Substitutions in a minibinder against a bacteriocin transport accessory protein

The target is a bacteriocin transport accessory protein from Bacillota, possibly a single domain of it.

Target sequence: MKKFLSCLSLCCLVLLSGCSSPEAFQEVEIDAKELQEKLDDKEDFVVIVEREGCSYCEALDAYIEETKQEHAGLVLYKLDSTDFDLKREKEEDMTLVTTNEDGQILLKMAPYFLYTPSLYIVEDGKAIQAGIGYNDLTHEVSLWDVDSTIDFNQAEPQDFWSFVENGQAK

Starting binder sequence: MTVDEFVDSLSLEELKEFQKEFAKSHPDDDDAQNVYIAYKPPADKNEETFRIAMKRLLKKQLSK

A model of the two together, with the target as the first chain:
Amino acid sequence: MKKFLSCLSLCCLVLLSGCSSPEAFQEVEIDAKELQEKLDDKEDFVVIVEREGCSYCEALDAYIEETKQEHAGLVLYKLDSTDFDLKREKEEDMTLVTTNEDGQILLKMAPYFLYTPSLYIVEDGKAIQAGIGYNDLTHEVSLWDVDSTIDFNQAEPQDFWSFVENGQAK
Amino acid sequence: MTVDEFVDSLSLEELKEFQKEFAKSHPDDDDAQNVYIAYKPPADKNEETFRIAMKRLLKKQLSK
């Protein structure tokens, strides 16, 4: 009885030690050069674009920290656009322009980039889906076409973590 | 009139129209635009979150 229980306990410890956990959620800060390299290399990834002073960027960051332990295996790249010198040319424009080289890299990927936070699913080095804005009460982003200006009346919501998961490399 | 009283006095349709005009007059305000983009009510369950977001936005505007 005693020897059998000791053998069983050892087997249980070995089995528990052999179980691997999924890799923790990774948030990876990149700059515009690193973004360009990932695009040139035709990578699949998700990137969030933020800037300083963006209250909903801060709310989203807090939500990520609060919930990330439930999302092992996911990777999110983060680009700070604060210094990209993105400006309207005319007050009524729904697009931005810049002479800043880093801003030009962002606008090459996302020519209709306008507001933060904005997420992009990139496949084969091309942005194929945008998630624009963040609802901090429902935890949703607004789905949008990368290739068009925003029509505020037509965006559909999607759960933030679902958006990030849908954009993972396969 | 407080921000809360102002927002509470508007019907959903009146508040939607107010938000639309507010966003148009604040094209470079990420918060105003995020409320317009991400807090879209036609669904009944979204009205409460929309009203909360509008109250926060207008309170922040008045504190400037």

All structures and binding effects here are model predictions, and experiments might show something different.

The first trial changes Arg56 to Leu in the binder's fourth helix, and predicted binding is much weaker. In the starting design, Arg56 forms a salt bridge with the target's Asp136. Leucine is shorter and uncharged, with nothing to offer a carboxylate. The variant cannot be placed on the target with confidence, so its contacts are unknown, but losing the charge pair is a likely cause. The starting design remains the template, meaning the best design so far and the one on which the next substitution is made.

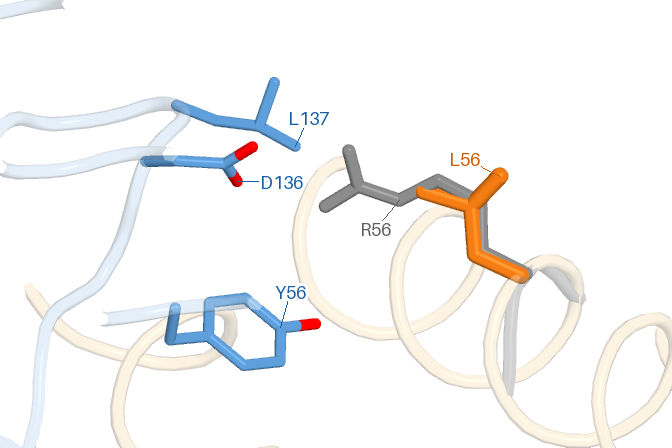
Arg56 to Leu, with the variant laid onto the earlier design's pose, showing the old side chain in gray, the new one in orange and the target's Tyr56, Asp136 and Leu137 in blue. Each close-up shows one of several predicted models, with close polar atoms joined by dashes; the text goes by what most predictions agree on, which may be fewer bonds.

Changing Tyr39 to Phe, in the binder's third helix, comes out ahead in the prediction. The tyrosine ring rests against the target's Tyr56, Asn135 and Leu137, while its hydroxyl hydrogen-bonds to the backbone and side chain of Asp136. Phenylalanine keeps the ring contacts and gives up the hydrogen bonding. A partly buried hydroxyl has to shed water, and its bonds here may not repay that cost. The Phe39 variant becomes the template.

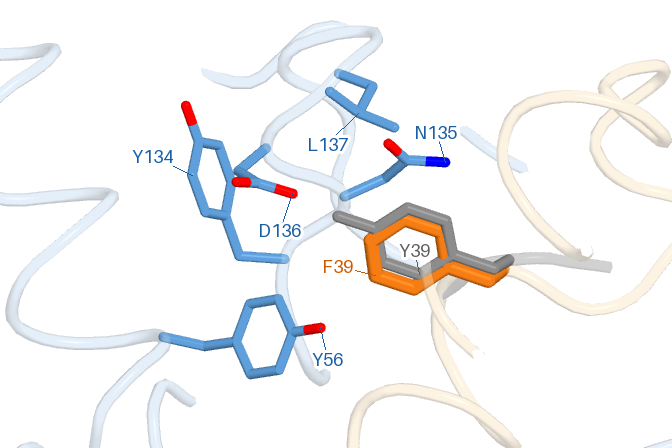
Tyr39 to Phe, with the target's Tyr56, Tyr134, Asn135, Asp136 and Leu137.

Asp31 to Gly, also in the binder's third helix, is predicted to be tolerated, with no real change in binding. The aspartate lies against the target's Tyr56, which glycine only grazes. That side-chain contact appears to contribute little. With no gain from the substitution, the template keeps Asp31.

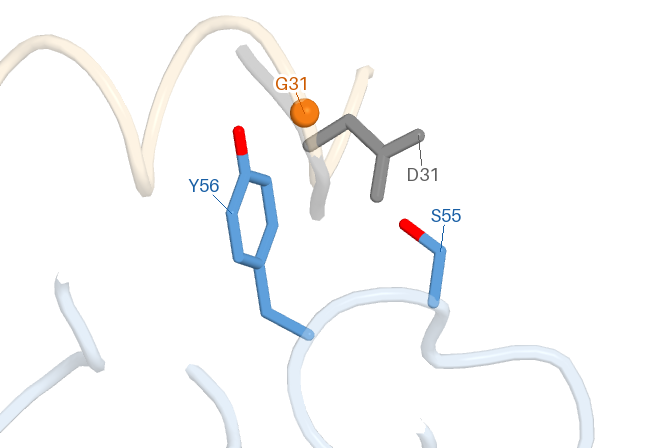
Asp31 to Gly, beside the target's Ser55 and Tyr56.

With Pro42 to Val, in the loop after its third helix, the binder is predicted to bind more tightly. Proline makes no lasting contact with the target, whereas valine settles against the target's Pro157. The binder's neighboring Pro41 also gains contact with the target's Ala155, although its Thr49 loses a hydrogen bond to Asn135. Replacing the rigid proline may let the loop bring nonpolar side chains onto this small hydrophobic patch. Val42 joins Phe39 in the template.

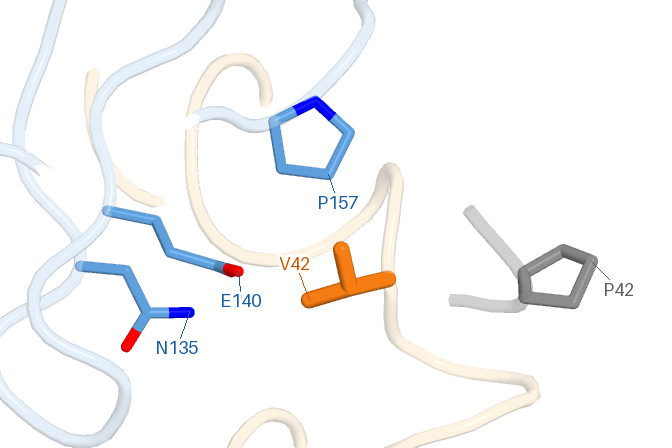
Pro42 to Val, with the old binder laid onto the new pose and the target's Asn135, Glu140 and Pro157 drawn.

The next trial changes Ala38 to Met in the binder's third helix, and predicted binding is weaker. Alanine fits against the target's Gly133, Tyr134 and Asn135, and its backbone hydrogen-bonds to Asn135. Methionine reaches further, to Glu140, Val141 and Ser142, but the backbone bond disappears. So do the bond from the binder's Ile37 backbone to the target's Ser142 and the contact between Val42 and Pro157. New hydrogen bonds from the binder's Asp30 and Asp31 to the target's Thr116 and Ser55 do not compensate. The larger side chain probably props the helix out of its close fit, and Ala38 stays.

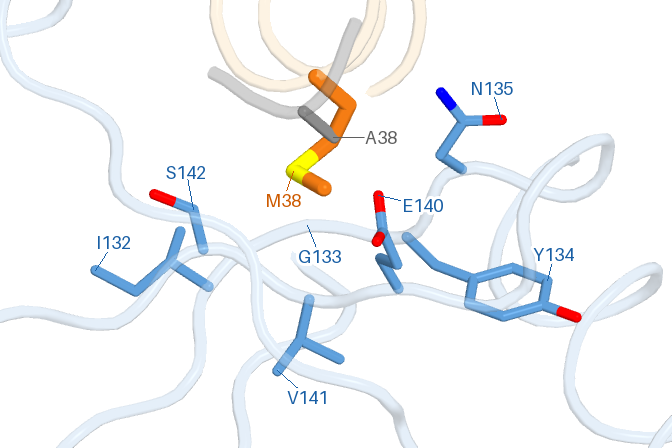
Ala38 to Met, among the target's Ile132, Gly133, Tyr134, Asn135, Glu140, Val141 and Ser142.

Pro41 to Gln, in the binder loop that carries Val42, comes out behind in the prediction. Glutamine retains proline's contact with the target's Ala155 and adds a hydrogen bond to Ser142. Elsewhere, the binder's Asp30 gains contact and hydrogen bonding with the target's Thr116, while its Ala38 loses touch with Gly133. The contacts do not clearly explain the result, though proline's rigidity may help to shape the loop at this position. The template retains Pro41.

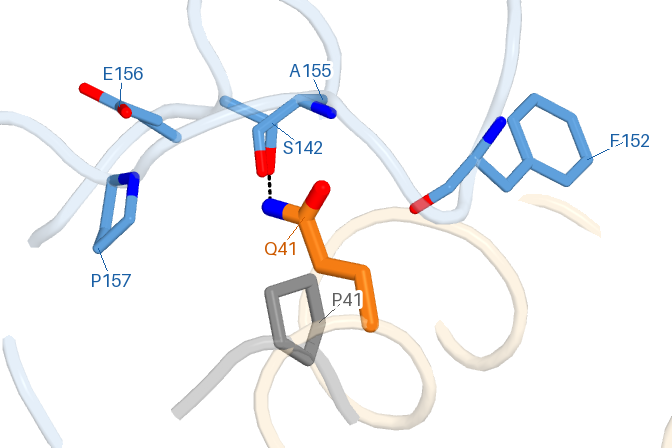
Pro41 to Gln, near the target's Ser142, Phe152, Ala155, Glu156 and Pro157.

When Asp28 is changed to Asn, in the loop before the binder's third helix, the design is predicted to bind far more weakly. Aspartate forms a salt bridge with the target's Arg88. Asparagine is almost the same shape and still hydrogen-bonds to that arginine, but it has no charge. The binder's Pro41 also loses contact with the target's Ala155. Such a large effect from so small a substitution suggests that the negative charge itself matters, and Asp28 is kept.

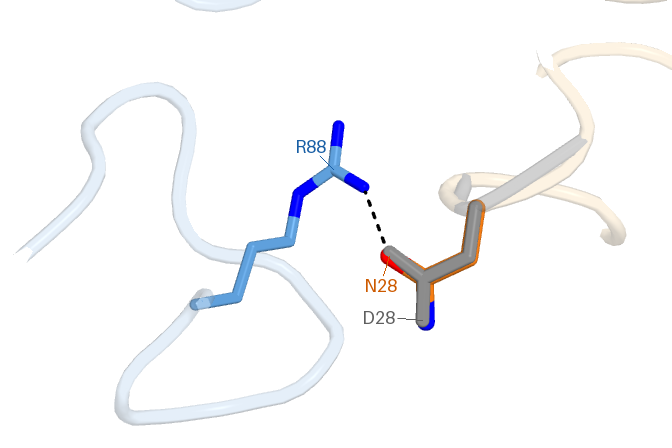
Asp28 to Asn, opposite the target's Arg88.

Arg56 to Gln, in the binder's fourth helix, is predicted to be very damaging. The salt bridge to the target's Asp136 goes, and glutamine finds no stable partner on the target. The binder's Asp30 and Asp31 pick up hydrogen bonds to the target's Thr116 and Ser55, without rescuing the design. Together with the leucine result, this implies that polarity alone cannot stand in for a long, positively charged side chain. The template is unchanged.

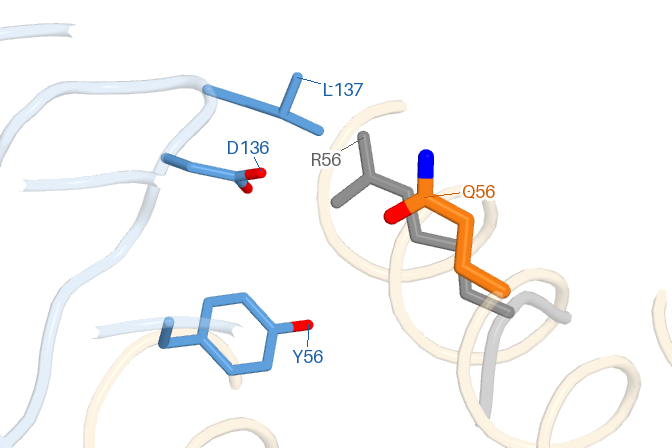
Arg56 to Gln, with the target's Tyr56, Asp136 and Leu137.

Changing the binder's Phe39 to Tyr restores the original residue, and predicted binding is weaker. The ring still meets the target's Tyr56, Asn135 and Leu137, and the hydrogen bonds to Asp136 return. The preference for phenylalanine therefore holds with Val42 present. Since the two residues differ only by the hydroxyl, that group seems to cost more here than its bonds return. Phe39 remains in the template.

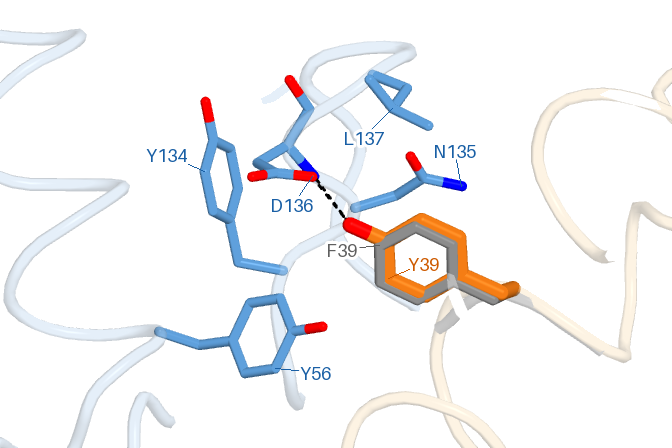
Phe39 to Tyr, with the target's Tyr56, Tyr134, Asn135, Asp136 and Leu137.

Lys40 to Leu, at the end of the binder's third helix, is predicted to be advantageous. Lysine only brushes the target's Phe152, and leucine has no persistent contact with the target, so the contacts do not account for the gain. Leucine might steady the end of the helix, or removing a charge near a nonpolar surface might help. Leu40 is carried forward with Phe39 and Val42.

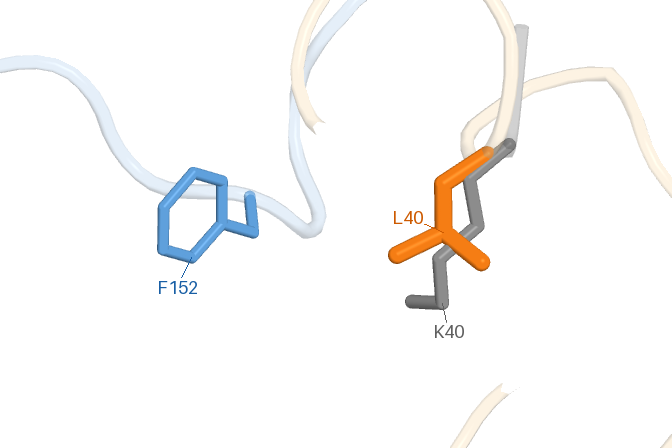
Lys40 to Leu, near the target's Phe152.

A trial of Gln33 to Val, in the binder's third helix, gives weaker predicted binding. Glutamine both leans against the target's Tyr115 and hydrogen-bonds to it. Valine still touches the tyrosine but cannot make the bond. That loss is a plausible cause, and valine's branching close to the backbone also suits a helix less well. Gln33 is retained.

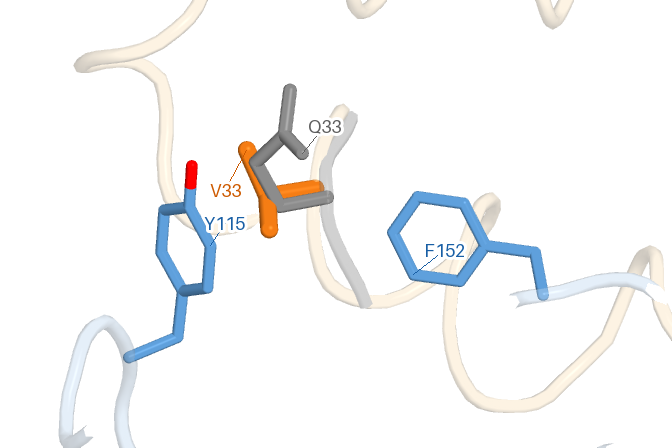
Gln33 to Val, with the target's Tyr115 and Phe152.

With Asn34 to Met, the next position along that helix, the binder is predicted to bind more weakly. Asparagine sits against the target's Tyr56 and hydrogen-bonds to the backbone of Tyr134. Methionine keeps the Tyr56 contact and extends to Tyr115, Thr116 and Gly133, but loses the hydrogen bond. The binder's Ala38 also parts from the target's Gly133, while its Arg56 gains a hydrogen bond to the target's Tyr56. A compact amide that satisfies the target's backbone seems to be worth more than a broader nonpolar contact, and the template keeps Asn34.

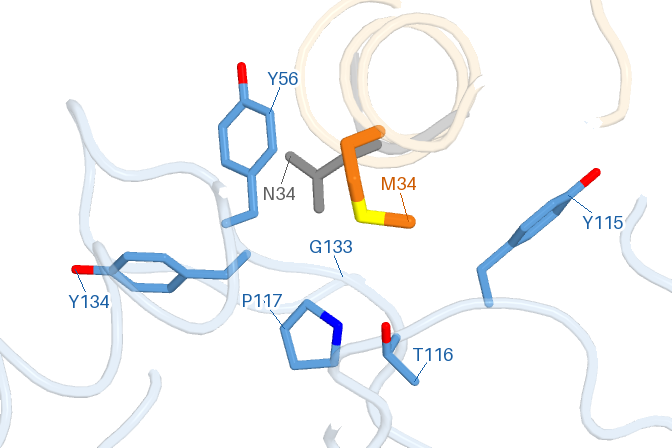
Asn34 to Met, among the target's Tyr56, Tyr115, Thr116, Pro117, Gly133 and Tyr134.

Lys60 to Leu, in the binder's fourth helix, leaves predicted binding about the same. Lysine hydrogen-bonds to the target's Ser55, while leucine does not engage the target in any consistent way. The bond is apparently dispensable, perhaps because water serves these polar groups about as well. The substitution is not adopted.

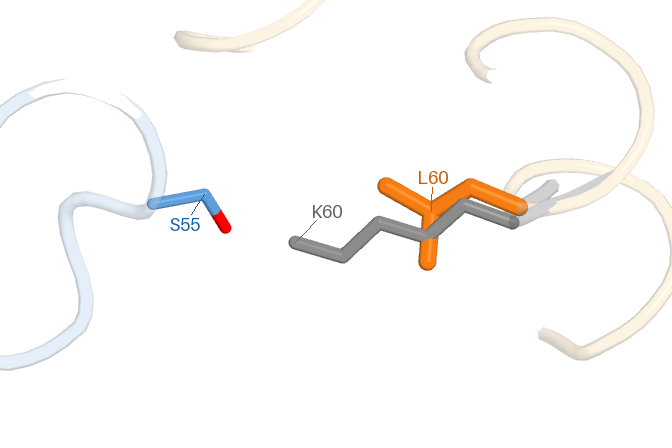
Lys60 to Leu, near the target's Ser55.

Ala53 to Gly, in the same binder helix, comes out level in the prediction. Neither residue maintains contact with the target. Glycine generally makes a helix less stable, but any such cost does not show in this outcome. The template stays as it is.

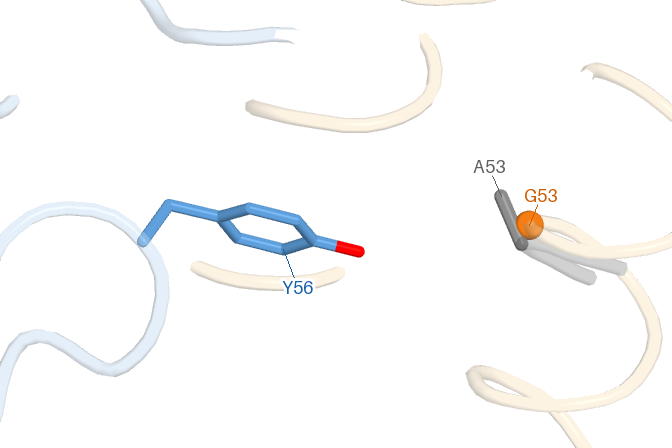
Ala53 to Gly, with the target's Tyr56.

Changing the binder's Arg56 to Lys is predicted to be damaging. Lysine preserves the salt bridge to the target's Asp136, and the binder's Asp31 gains a hydrogen bond to the target's Ser55. The setback is smaller than with leucine or glutamine, which fits the idea that positive charge supplies much of this position's value. Arginine's longer reach and flat guanidinium group, well suited to pairing with a carboxylate, may supply the rest. Arg56 stays.

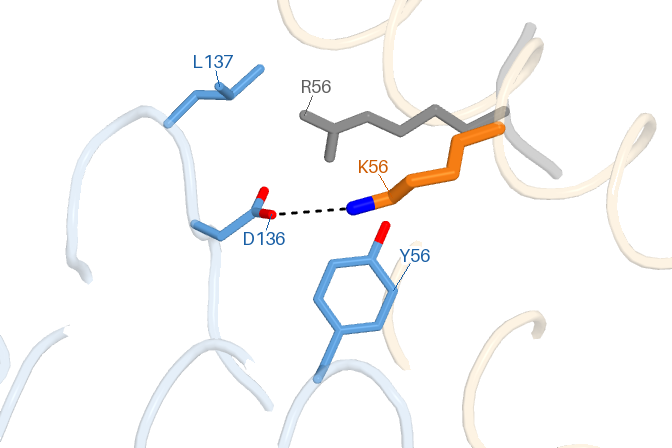
Arg56 to Lys, with the target's Tyr56, Asp136 and Leu137.

Asn46 to Ser, in the loop leading into the binder's fourth helix, is predicted to be tolerated without improving binding. Asparagine has only a glancing contact with the target's Thr138, and the shorter serine has no regular partner there. The position seems peripheral to the interface, and the template keeps Asn46.

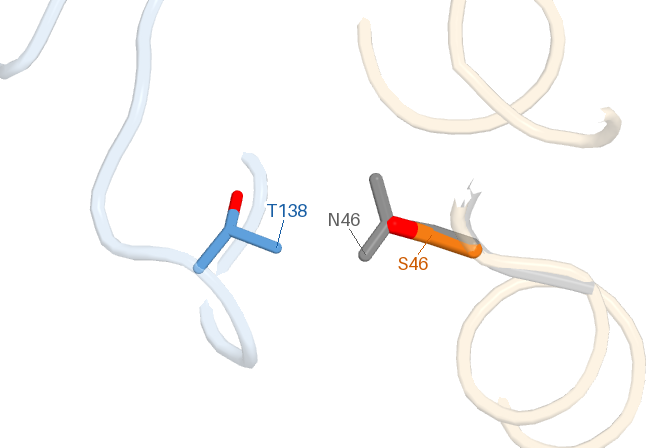
Asn46 to Ser, near the target's Thr138.

The best design overall carries Tyr39 to Phe, Lys40 to Leu and Pro42 to Val. It comes out far ahead of the starting design in the prediction, with a confidently modelled interface.

Final binder sequence: MTVDEFVDSLSLEELKEFQKEFAKSHPDDDDAQNVYIAFLPVADKNEETFRIAMKRLLKKQLSK

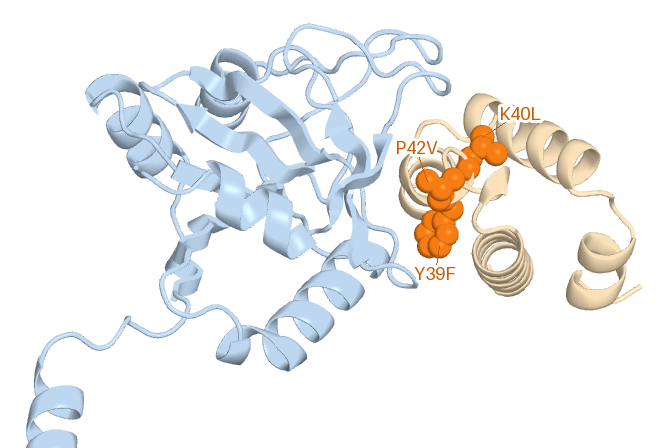
The whole final complex, with the target in pale blue, the binder in pale orange and the side chains that differ from the start as orange spheres.

Against this target, the predictions most strongly favor keeping the charge pairs of binder Asp28 with target Arg88 and binder Arg56 with target Asp136. Neutral replacements are very costly at both positions, and even lysine falls short of arginine. Along the binder's third helix, they favor hydrogen-bonding amides at Gln33 and Asn34, facing the target's Tyr115 and Tyr134 backbone, a small residue at 38 against Gly133 to Asn135, and an aromatic ring without a hydroxyl at 39 against Tyr56, Asn135 and Leu137. Beyond that, they prefer leucine to lysine at 40, for unclear reasons, and nonpolar Pro41 and Val42 against the target's Ala155 and Pro157.

The binder's Asp30, Tyr36, Ile37, Thr49 and Ile52 also contact the target in the final model, but their importance is untested, while positions 31, 46, 53 and 60 tolerate the substitutions tried. The predictions argue against removing the charge at 28 or 56, trading the amides for hydrophobic side chains, adding bulk at 38, or assuming that an extra hydrogen bond or a wider contact will improve a design.